Target, an EthD family reductase: MSVKLTVIYDNPADPRAFEEHYRSTHVPLAGKVPGVRRAELAKVFPKEDGSPTPAYRVAELYFDEYGSAVAAIGTPEGKALLDDAQTLGRSGVKFLLCDIER

Starting nanobody: QVQLQESGGGLVQAGGSLRLSCAASGRTSSINVMGWFRQAPGKEREFVAAIFWGSGSAYDADSVKGRFAISRDNAKNTVYLQMNSLKPEDTAVYYCAADTADILRLLQQKADYWGQGTQVTVSS

In silico complex, binder last:
């Protein structure tokens, strides 16, 4: 796998509302995007002392190559997913298109 | 500031060809990536093709792959969309877009600059 899109969410103001939307709306949208070889959806472990973590959730979408990622993200389904990620990430979100080096 | 002006749209028979142009003016040295989008009546605007200004690397939507080709002319600050084997389904307003930062912003349709669009109509 040579390319990935990494989505990093900052801590939301309302984590319960975030999780409800993530499960009911966001994850199904991710499942509709063509050309994604694999997805990893992760929740950041809380710190032992209860202090804020540097991020809340991370998603990784994997593609065979750069052109495949561009084509997938450029579909209506890909745009819908990223638009929804923007809504979820109203407290902060980063999108990183990464070259996976060996 | 950058201004984008599309041209080359029109009416064409199915199977025909058109070439769209998008001329950039103003502070064009800041442009990193340019692309084409289209919006058919009653549909959301969708990605067609993108090109990196410096490298000339080009990428296109699967729906137009093999039929459309994006290219650039750095001397004229212009990008082109060569459209071959046109189908009625390609009927849309075609928009040029440019971004100073990256392709993700372009693909999210959050590009810094947009043209006003040019109509392409493909009759059967």
């Amino acid at each position: 796998m040579s390319v990935k899109l990494t989505v990093i969410y900052d801590n939301p103001a309302d984590p319960r509302a975030f999780e409800e939307h993530y499960r009911s709306t966001h994850v199904p949208l991710a499942g509709k995007v063509p050309g994604v070889r694999r997805a990893e959806l992760a929740k950041v472990f809380p710190k032992e002392d209860g202090s804020p973590t540097p991020a809340y959730r991370v998603a990784e979408l994997y593609f065979d190559e750069y052109g495949s990622a561009v084509a997938a993200i450029g579909t209506p389904e890909g745009k819908a997913l990223l638009d929804d990620a923007q809504t979820l990430g109203r407290s902060g979100v980063k999108f990183l298109l990464c070259d996976i080096e060996r | 500031q950058v201004q984008l002006q599309e041209s080359g749209g029109g009416l064409v028979q199915a199977g025909g060809s058109l070439r769209l142009s998008c001329a950039a003016s103003g502070r064009t040295s800041s442009i990193n990536v340019m692309g084409w989008f289209r919006q058919a009546p009653g549909k959301e605007r969708e990605f067609v093709a993108a090109i990196f200004w410096g490298s000339g690397s080009a990428y296109d939507a699967d729906s137009v792959k093999g039929r459309f080709a994006i290219s650039r002319d750095n001397a004229k600050n212009t990008v082109y969309l060569q459209m071959n084997s046109l189908k009625p389904e390609d009927t849309a307003v075609y928009y040029c877009a440019a971004d100073t930062a990256d392709i993700l912003r372009l693909l999210q349709q959050k590009a810094d600059y947009w043209g006003q669009g040019t109509q392409v109509t493909v009759s059967s």

The site combined a helical stretch of the target, from Tyr66 to Gln86, with the strand residues Leu5, Phe95, Leu96 and Leu97. Both chains are numbered sequentially, without an antibody numbering scheme. All structures and binding effects here were computed rather than measured.

In the starting model, the binder's framework residue Phe47 lay against target Val70 and Gly74. In CDR2, Phe52 met target Tyr66, while Tyr59 covered Tyr66, Gly67 and Val70. CDR3 supplied the rest: Ile103 touched target Val70, Leu107 sat on Val70 and Ile73, and Leu104 reached Leu5, Ile73, Phe95 and Leu97. Further along that loop, Gln108 rested on target Leu82 and Gln109 on target Lys79.

The first step, Ala111 to Ser in the binder's CDR3, came out ahead in the prediction. Neither residue made a lasting contact with the target, so the contacts did not explain the gain. The added hydroxyl may have influenced the loop's shape or solvation. Ser111 became part of the baseline, the best design so far, on which each new edit was made.

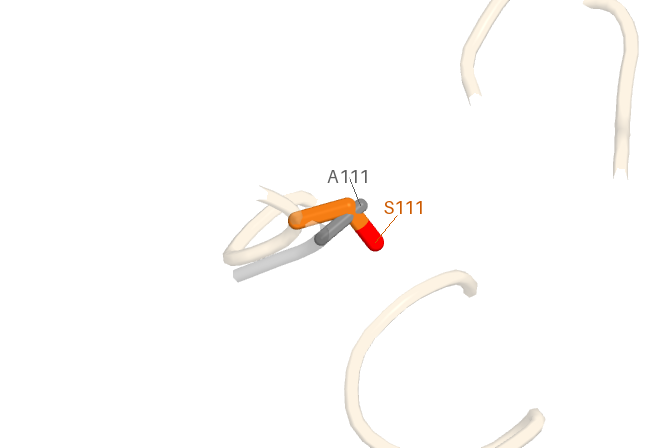
Ala111 to Ser, with the old side chain in gray and the new one in orange; target residues, blue in the close-ups, are too distant to appear here. Dashes in these pictures mark polar contacts in a single prediction; the description keeps to bonds found in a majority of the models.

Changing binder Leu107 to Met was predicted to be strongly deleterious. Leucine had rested on target Val70 and Ile73, whereas the variant could not be placed reliably on the target. Methionine is also hydrophobic, but longer and unbranched, which suggested that this patch needed a particular shape as well as a nonpolar partner. The baseline kept Leu107.

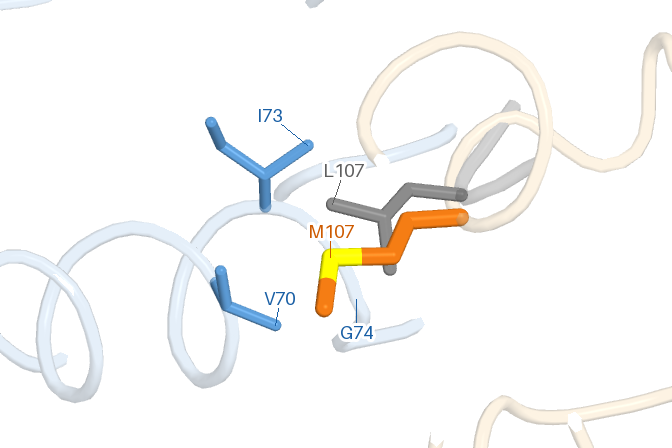
Leu107 to Met, overlaid on the earlier design's pose, with target Val70, Ile73 and Gly74.

At the same position, Leu107 to Phe came out far behind in the prediction and was dropped. Leucine's fit against target Val70 and Ile73 gave way to an uncertain binding arrangement. A rigid aromatic ring may have been too bulky for the space between CDR3 and the helix.

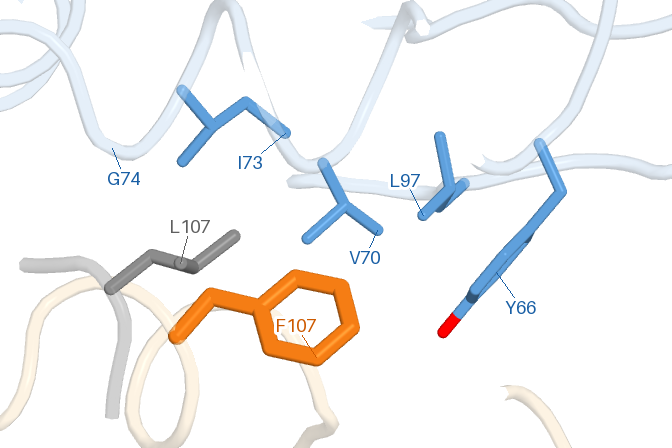
Leu107 to Phe among target Tyr66, Val70, Ile73, Gly74 and Leu97.

Next came Gln108 to Tyr in CDR3, which was predicted to be deleterious. Glutamine had leaned on target Leu82. Tyrosine kept that contact, extended to Asp83 and Gln86, and formed a hydrogen bond with Asp83. Those additions did not account for the loss, though fitting the ring or partly burying the aspartate could have carried a cost. The edit was not kept.

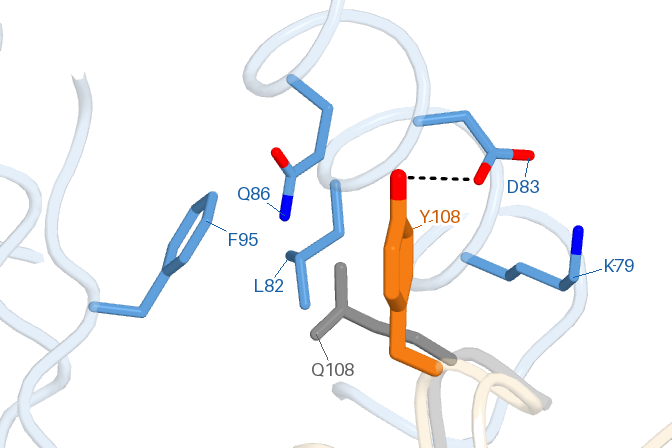
Gln108 to Tyr with target Lys79, Leu82, Asp83, Gln86 and Phe95.

With binder Leu107 to Ile, the prediction fell far behind the baseline, so leucine stayed. The model no longer settled on a dependable placement against the target. Isoleucine has the same volume as leucine but branches closer to the backbone, so the fit on target Val70 and Ile73 probably depended on where that volume sat.

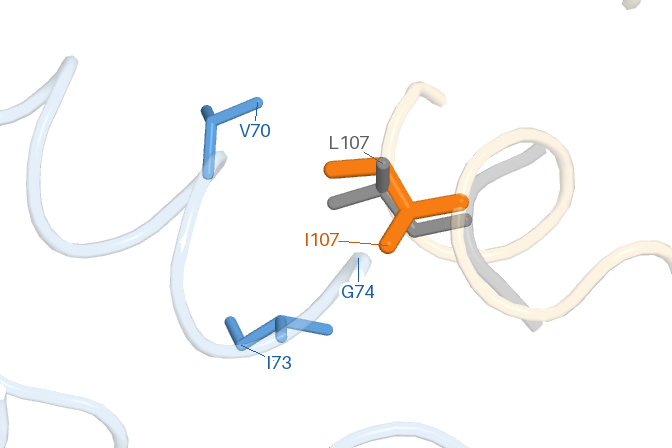
Leu107 to Ile, superimposed on the earlier pose, beside target Val70, Ile73 and Gly74.

In CDR2, Tyr59 to Trp was predicted to be highly deleterious and was discarded. Tyrosine had lain across target Tyr66, Gly67 and Val70, but the tryptophan variant had no trustworthy bound position. Glycine lets a ring approach a helix closely, and the larger indole may not have fitted that shallow surface.

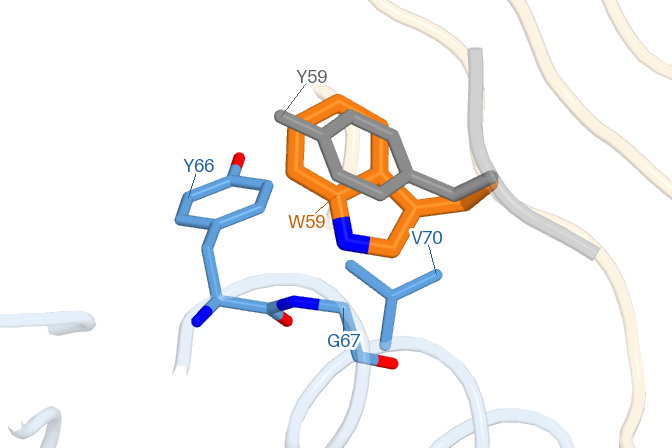
Tyr59 to Trp, overlaid on the earlier pose, with target Tyr66, Gly67 and Val70.

The CDR3 edit Lys110 to Leu was predicted to be beneficial. Lysine had only grazed target Asp83 and Gln86, and leucine merely brushed Gln86, so direct packing offered little explanation. The lysine had shown no steady salt bridge to the aspartate, which may be why its charge was dispensable. Leu110 joined Ser111 in the baseline.

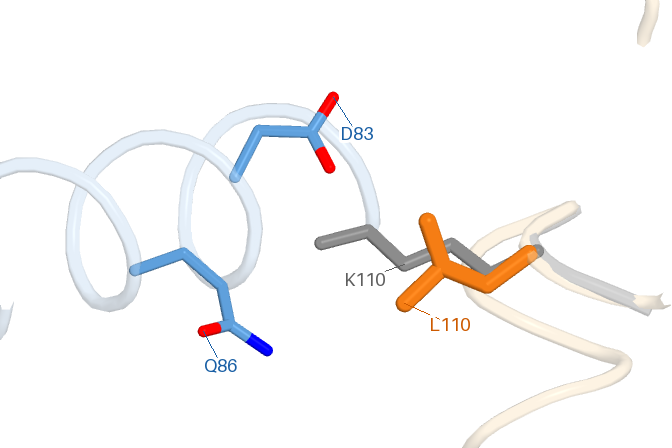
Lys110 to Leu near target Asp83 and Gln86.

Binder Gln108 to Met came out ahead in the prediction. Methionine preserved glutamine's contact with target Leu82 and also reached Gln86 and the strand residue Phe95. A flexible, nonpolar chain plausibly suited the space between Leu82 and Phe95 better than either a polar amide or the rigid tyrosine tried earlier. Met108 was carried forward.

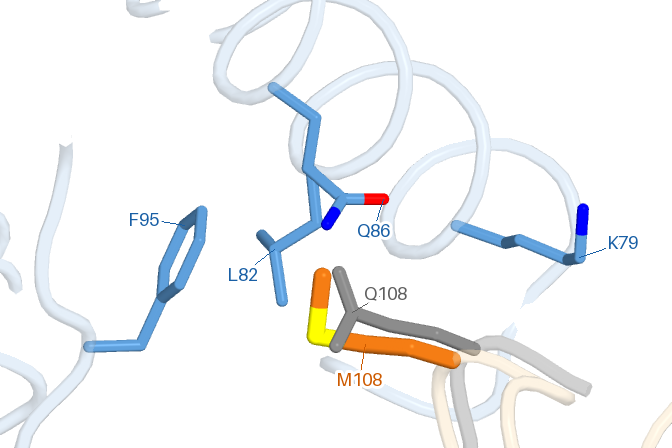
Gln108 to Met with target Lys79, Leu82, Gln86 and Phe95.

One residue along, Gln109 to Leu put the design behind in the prediction, and the baseline kept glutamine. Both side chains lay against target Lys79, so the contacts did not distinguish them. A polar amide may simply have been a better neighbor for the charged lysine.

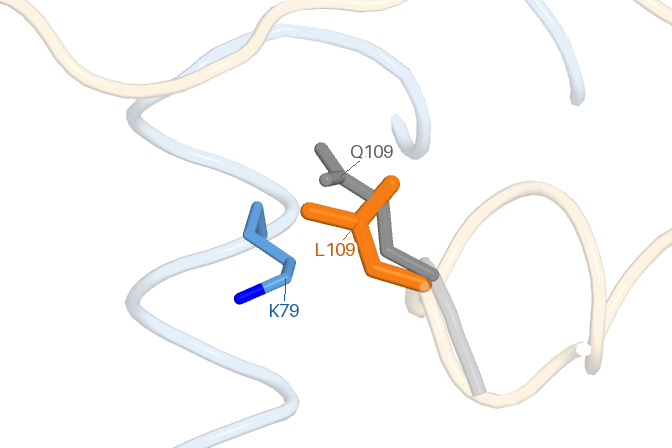
Gln109 to Leu beside target Lys79.

The following step, binder Leu110 to Phe, was predicted to be strongly deleterious. Where leucine had only skimmed target Gln86, phenylalanine pressed against it. Closer contact was evidently not enough, and a large hydrophobic ring at this polar edge may have disturbed how the loop sat. Leu110 remained.

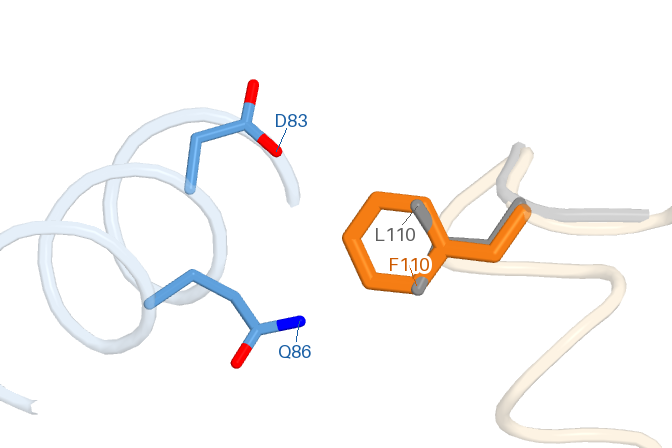
Leu110 to Phe near target Asp83 and Gln86.

Back in CDR2, Tyr59 to Ile landed far behind in the prediction and was set aside. Isoleucine touched the same target residues as tyrosine, namely Tyr66, Gly67 and Val70, so no lost partner explained the drop. A short, branched side chain probably could not cover that surface as a flat ring did.

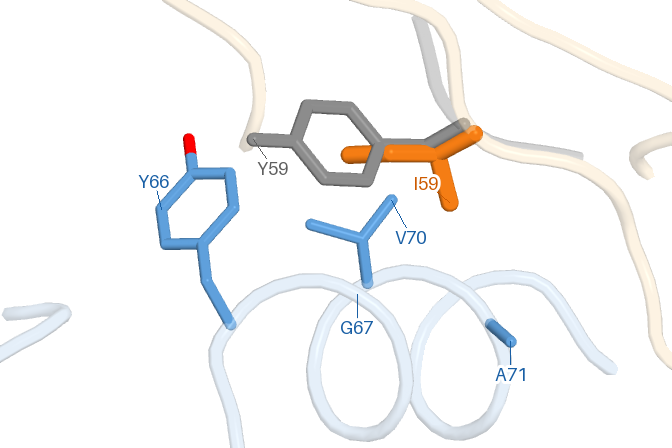
Tyr59 to Ile with target Tyr66, Gly67, Val70 and Ala71.

For Leu104 to Tyr in CDR3, the predicted effect was severely deleterious. Leucine had nestled among target Leu5, Ile73, Phe95 and Leu97, where helix and strands meet. Tyrosine retained only Phe95. Its longer, hydroxyl-tipped side chain seemed unable to occupy the same hydrophobic recess, and the baseline kept Leu104.

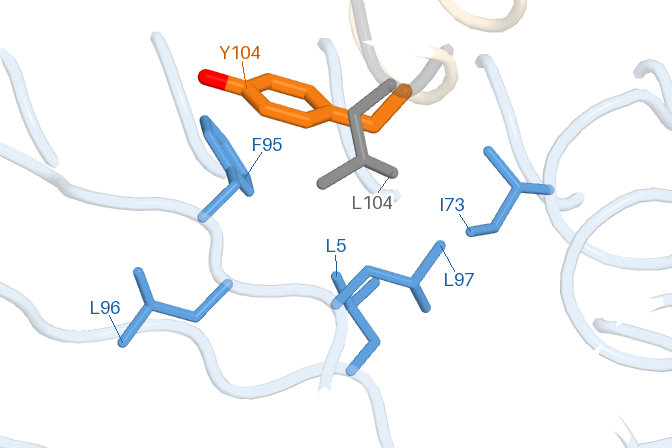
Leu104 to Tyr among target Leu5, Ile73, Phe95, Leu96 and Leu97.

Phe52 to His in CDR2 was predicted to be neutral. Packing against target Tyr66 was replaced by a hydrogen bond to it, while elsewhere binder Leu104 lost touch with target Leu97. These changes may have offset one another, or may each have mattered little. The baseline was unchanged.

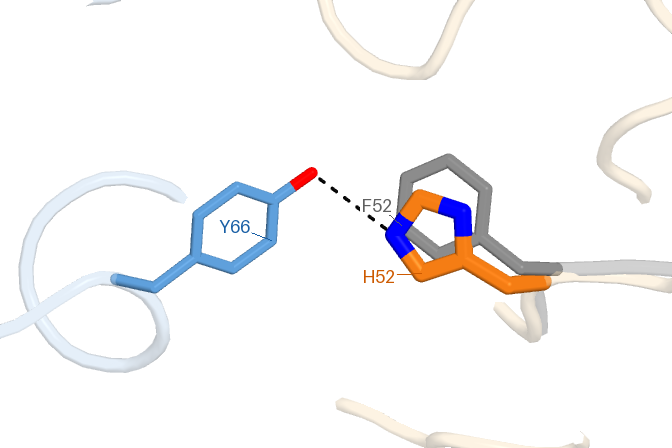
Phe52 to His beside target Tyr66.

Changing binder Leu107 to Asn left the design far behind in the prediction, and the edit was rejected. No reliable complex emerged to show what replaced leucine's contacts with target Val70 and Ile73. Asparagine branches at the same point as leucine but is polar. Together with the earlier substitutions, this suggested that the patch required both leucine's shape and its hydrophobicity.

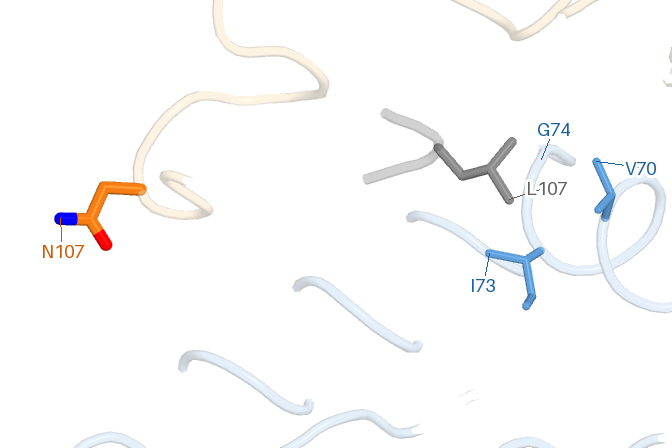
Leu107 to Asn, superimposed on the earlier pose, with target Val70, Ile73 and Gly74.

Binder Phe52 to Met came out about level with the baseline in the prediction. Methionine gave up the contact with target Tyr66 and found no consistent replacement. As with histidine, the result implied that the phenyl ring contributed little, but with nothing gained, Phe52 stayed.

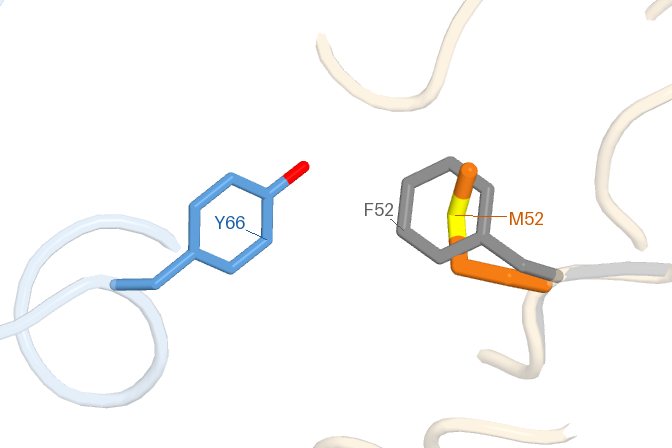
Phe52 to Met near target Tyr66.

The CDR2 edit Tyr59 to Glu was predicted to be very deleterious and was not adopted. Without the ring over target Tyr66, Gly67 and Val70, the binder's placement became uncertain. A carboxylate was probably a poor match for this largely nonpolar surface, and, like tryptophan and isoleucine, glutamate lacked tyrosine's outline.

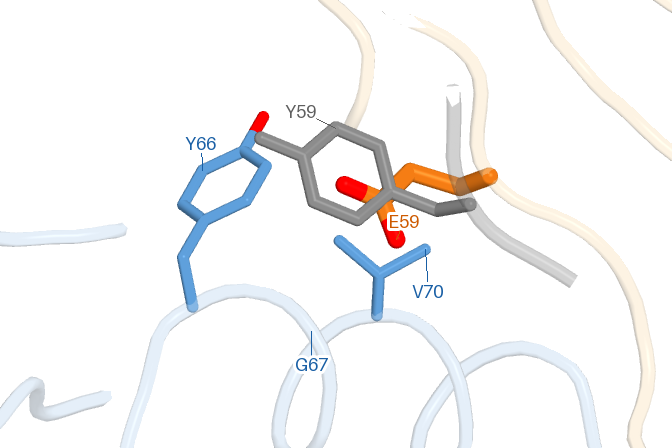
Tyr59 to Glu with target Tyr66, Gly67 and Val70.

In CDR3, Leu110 to Tyr came out behind in the prediction. In place of leucine's glancing contact, tyrosine lay against target Gln86 and hydrogen-bonded to Asp83, but binder Met108 lost its own contact with Gln86. Aromatic bulk again seemed awkward here, although the hydrogen bond may have made the loss smaller than with phenylalanine. Leu110 was retained.

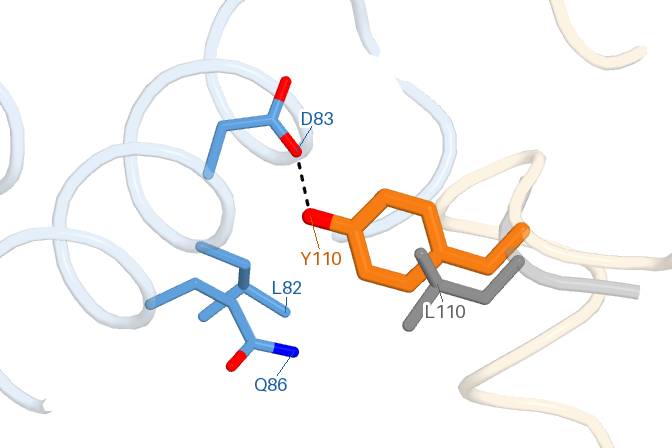
Leu110 to Tyr with target Leu82, Asp83 and Gln86.

The best design overall combined Ala111 to Ser, Lys110 to Leu and Gln108 to Met. It came out far ahead of the starting nanobody in the prediction, with a confidently modelled interface.

Final sequence: QVQLQESGGGLVQAGGSLRLSCAASGRTSSINVMGWFRQAPGKEREFVAAIFWGSGSAYDADSVKGRFAISRDNAKNTVYLQMNSLKPEDTAVYYCAADTADILRLLMQLSDYWGQGTQVTVSS

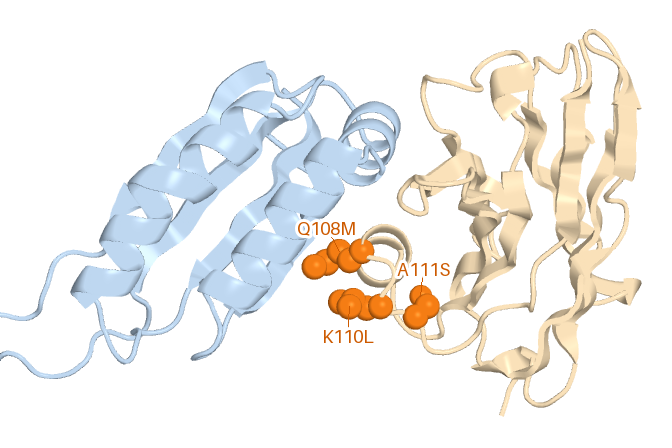
The final complex, with the target in pale blue, the binder in pale orange and the side chains that differ from the start as orange spheres.

For this target, the predictions favored a closely fitted hydrophobic core: binder Tyr59 over target Tyr66, Gly67 and Val70, binder Leu107 on target Val70 and Ile73, and binder Leu104 between the helix and strands. Every replacement tried at those positions fell far behind, even conservative ones. Binder Phe47 and Ile103 also covered target Val70 but were never varied, while position 52 tolerated both histidine and methionine.

Around that core, the predictions preferred a binder with flexible, nonpolar methionine at 108 reaching toward target Phe95, polar glutamine at 109 beside target Lys79, leucine at 110 and serine at 111. They argued against the aromatic rings tried at 104, 107, 108 and 110, against a polar amide at 107, and against a negative charge at 59. Tyrosines at 108 and 110 both gained a hydrogen bond to target Asp83 and still came out behind, so extra contacts alone were a poor guide to predicted binding.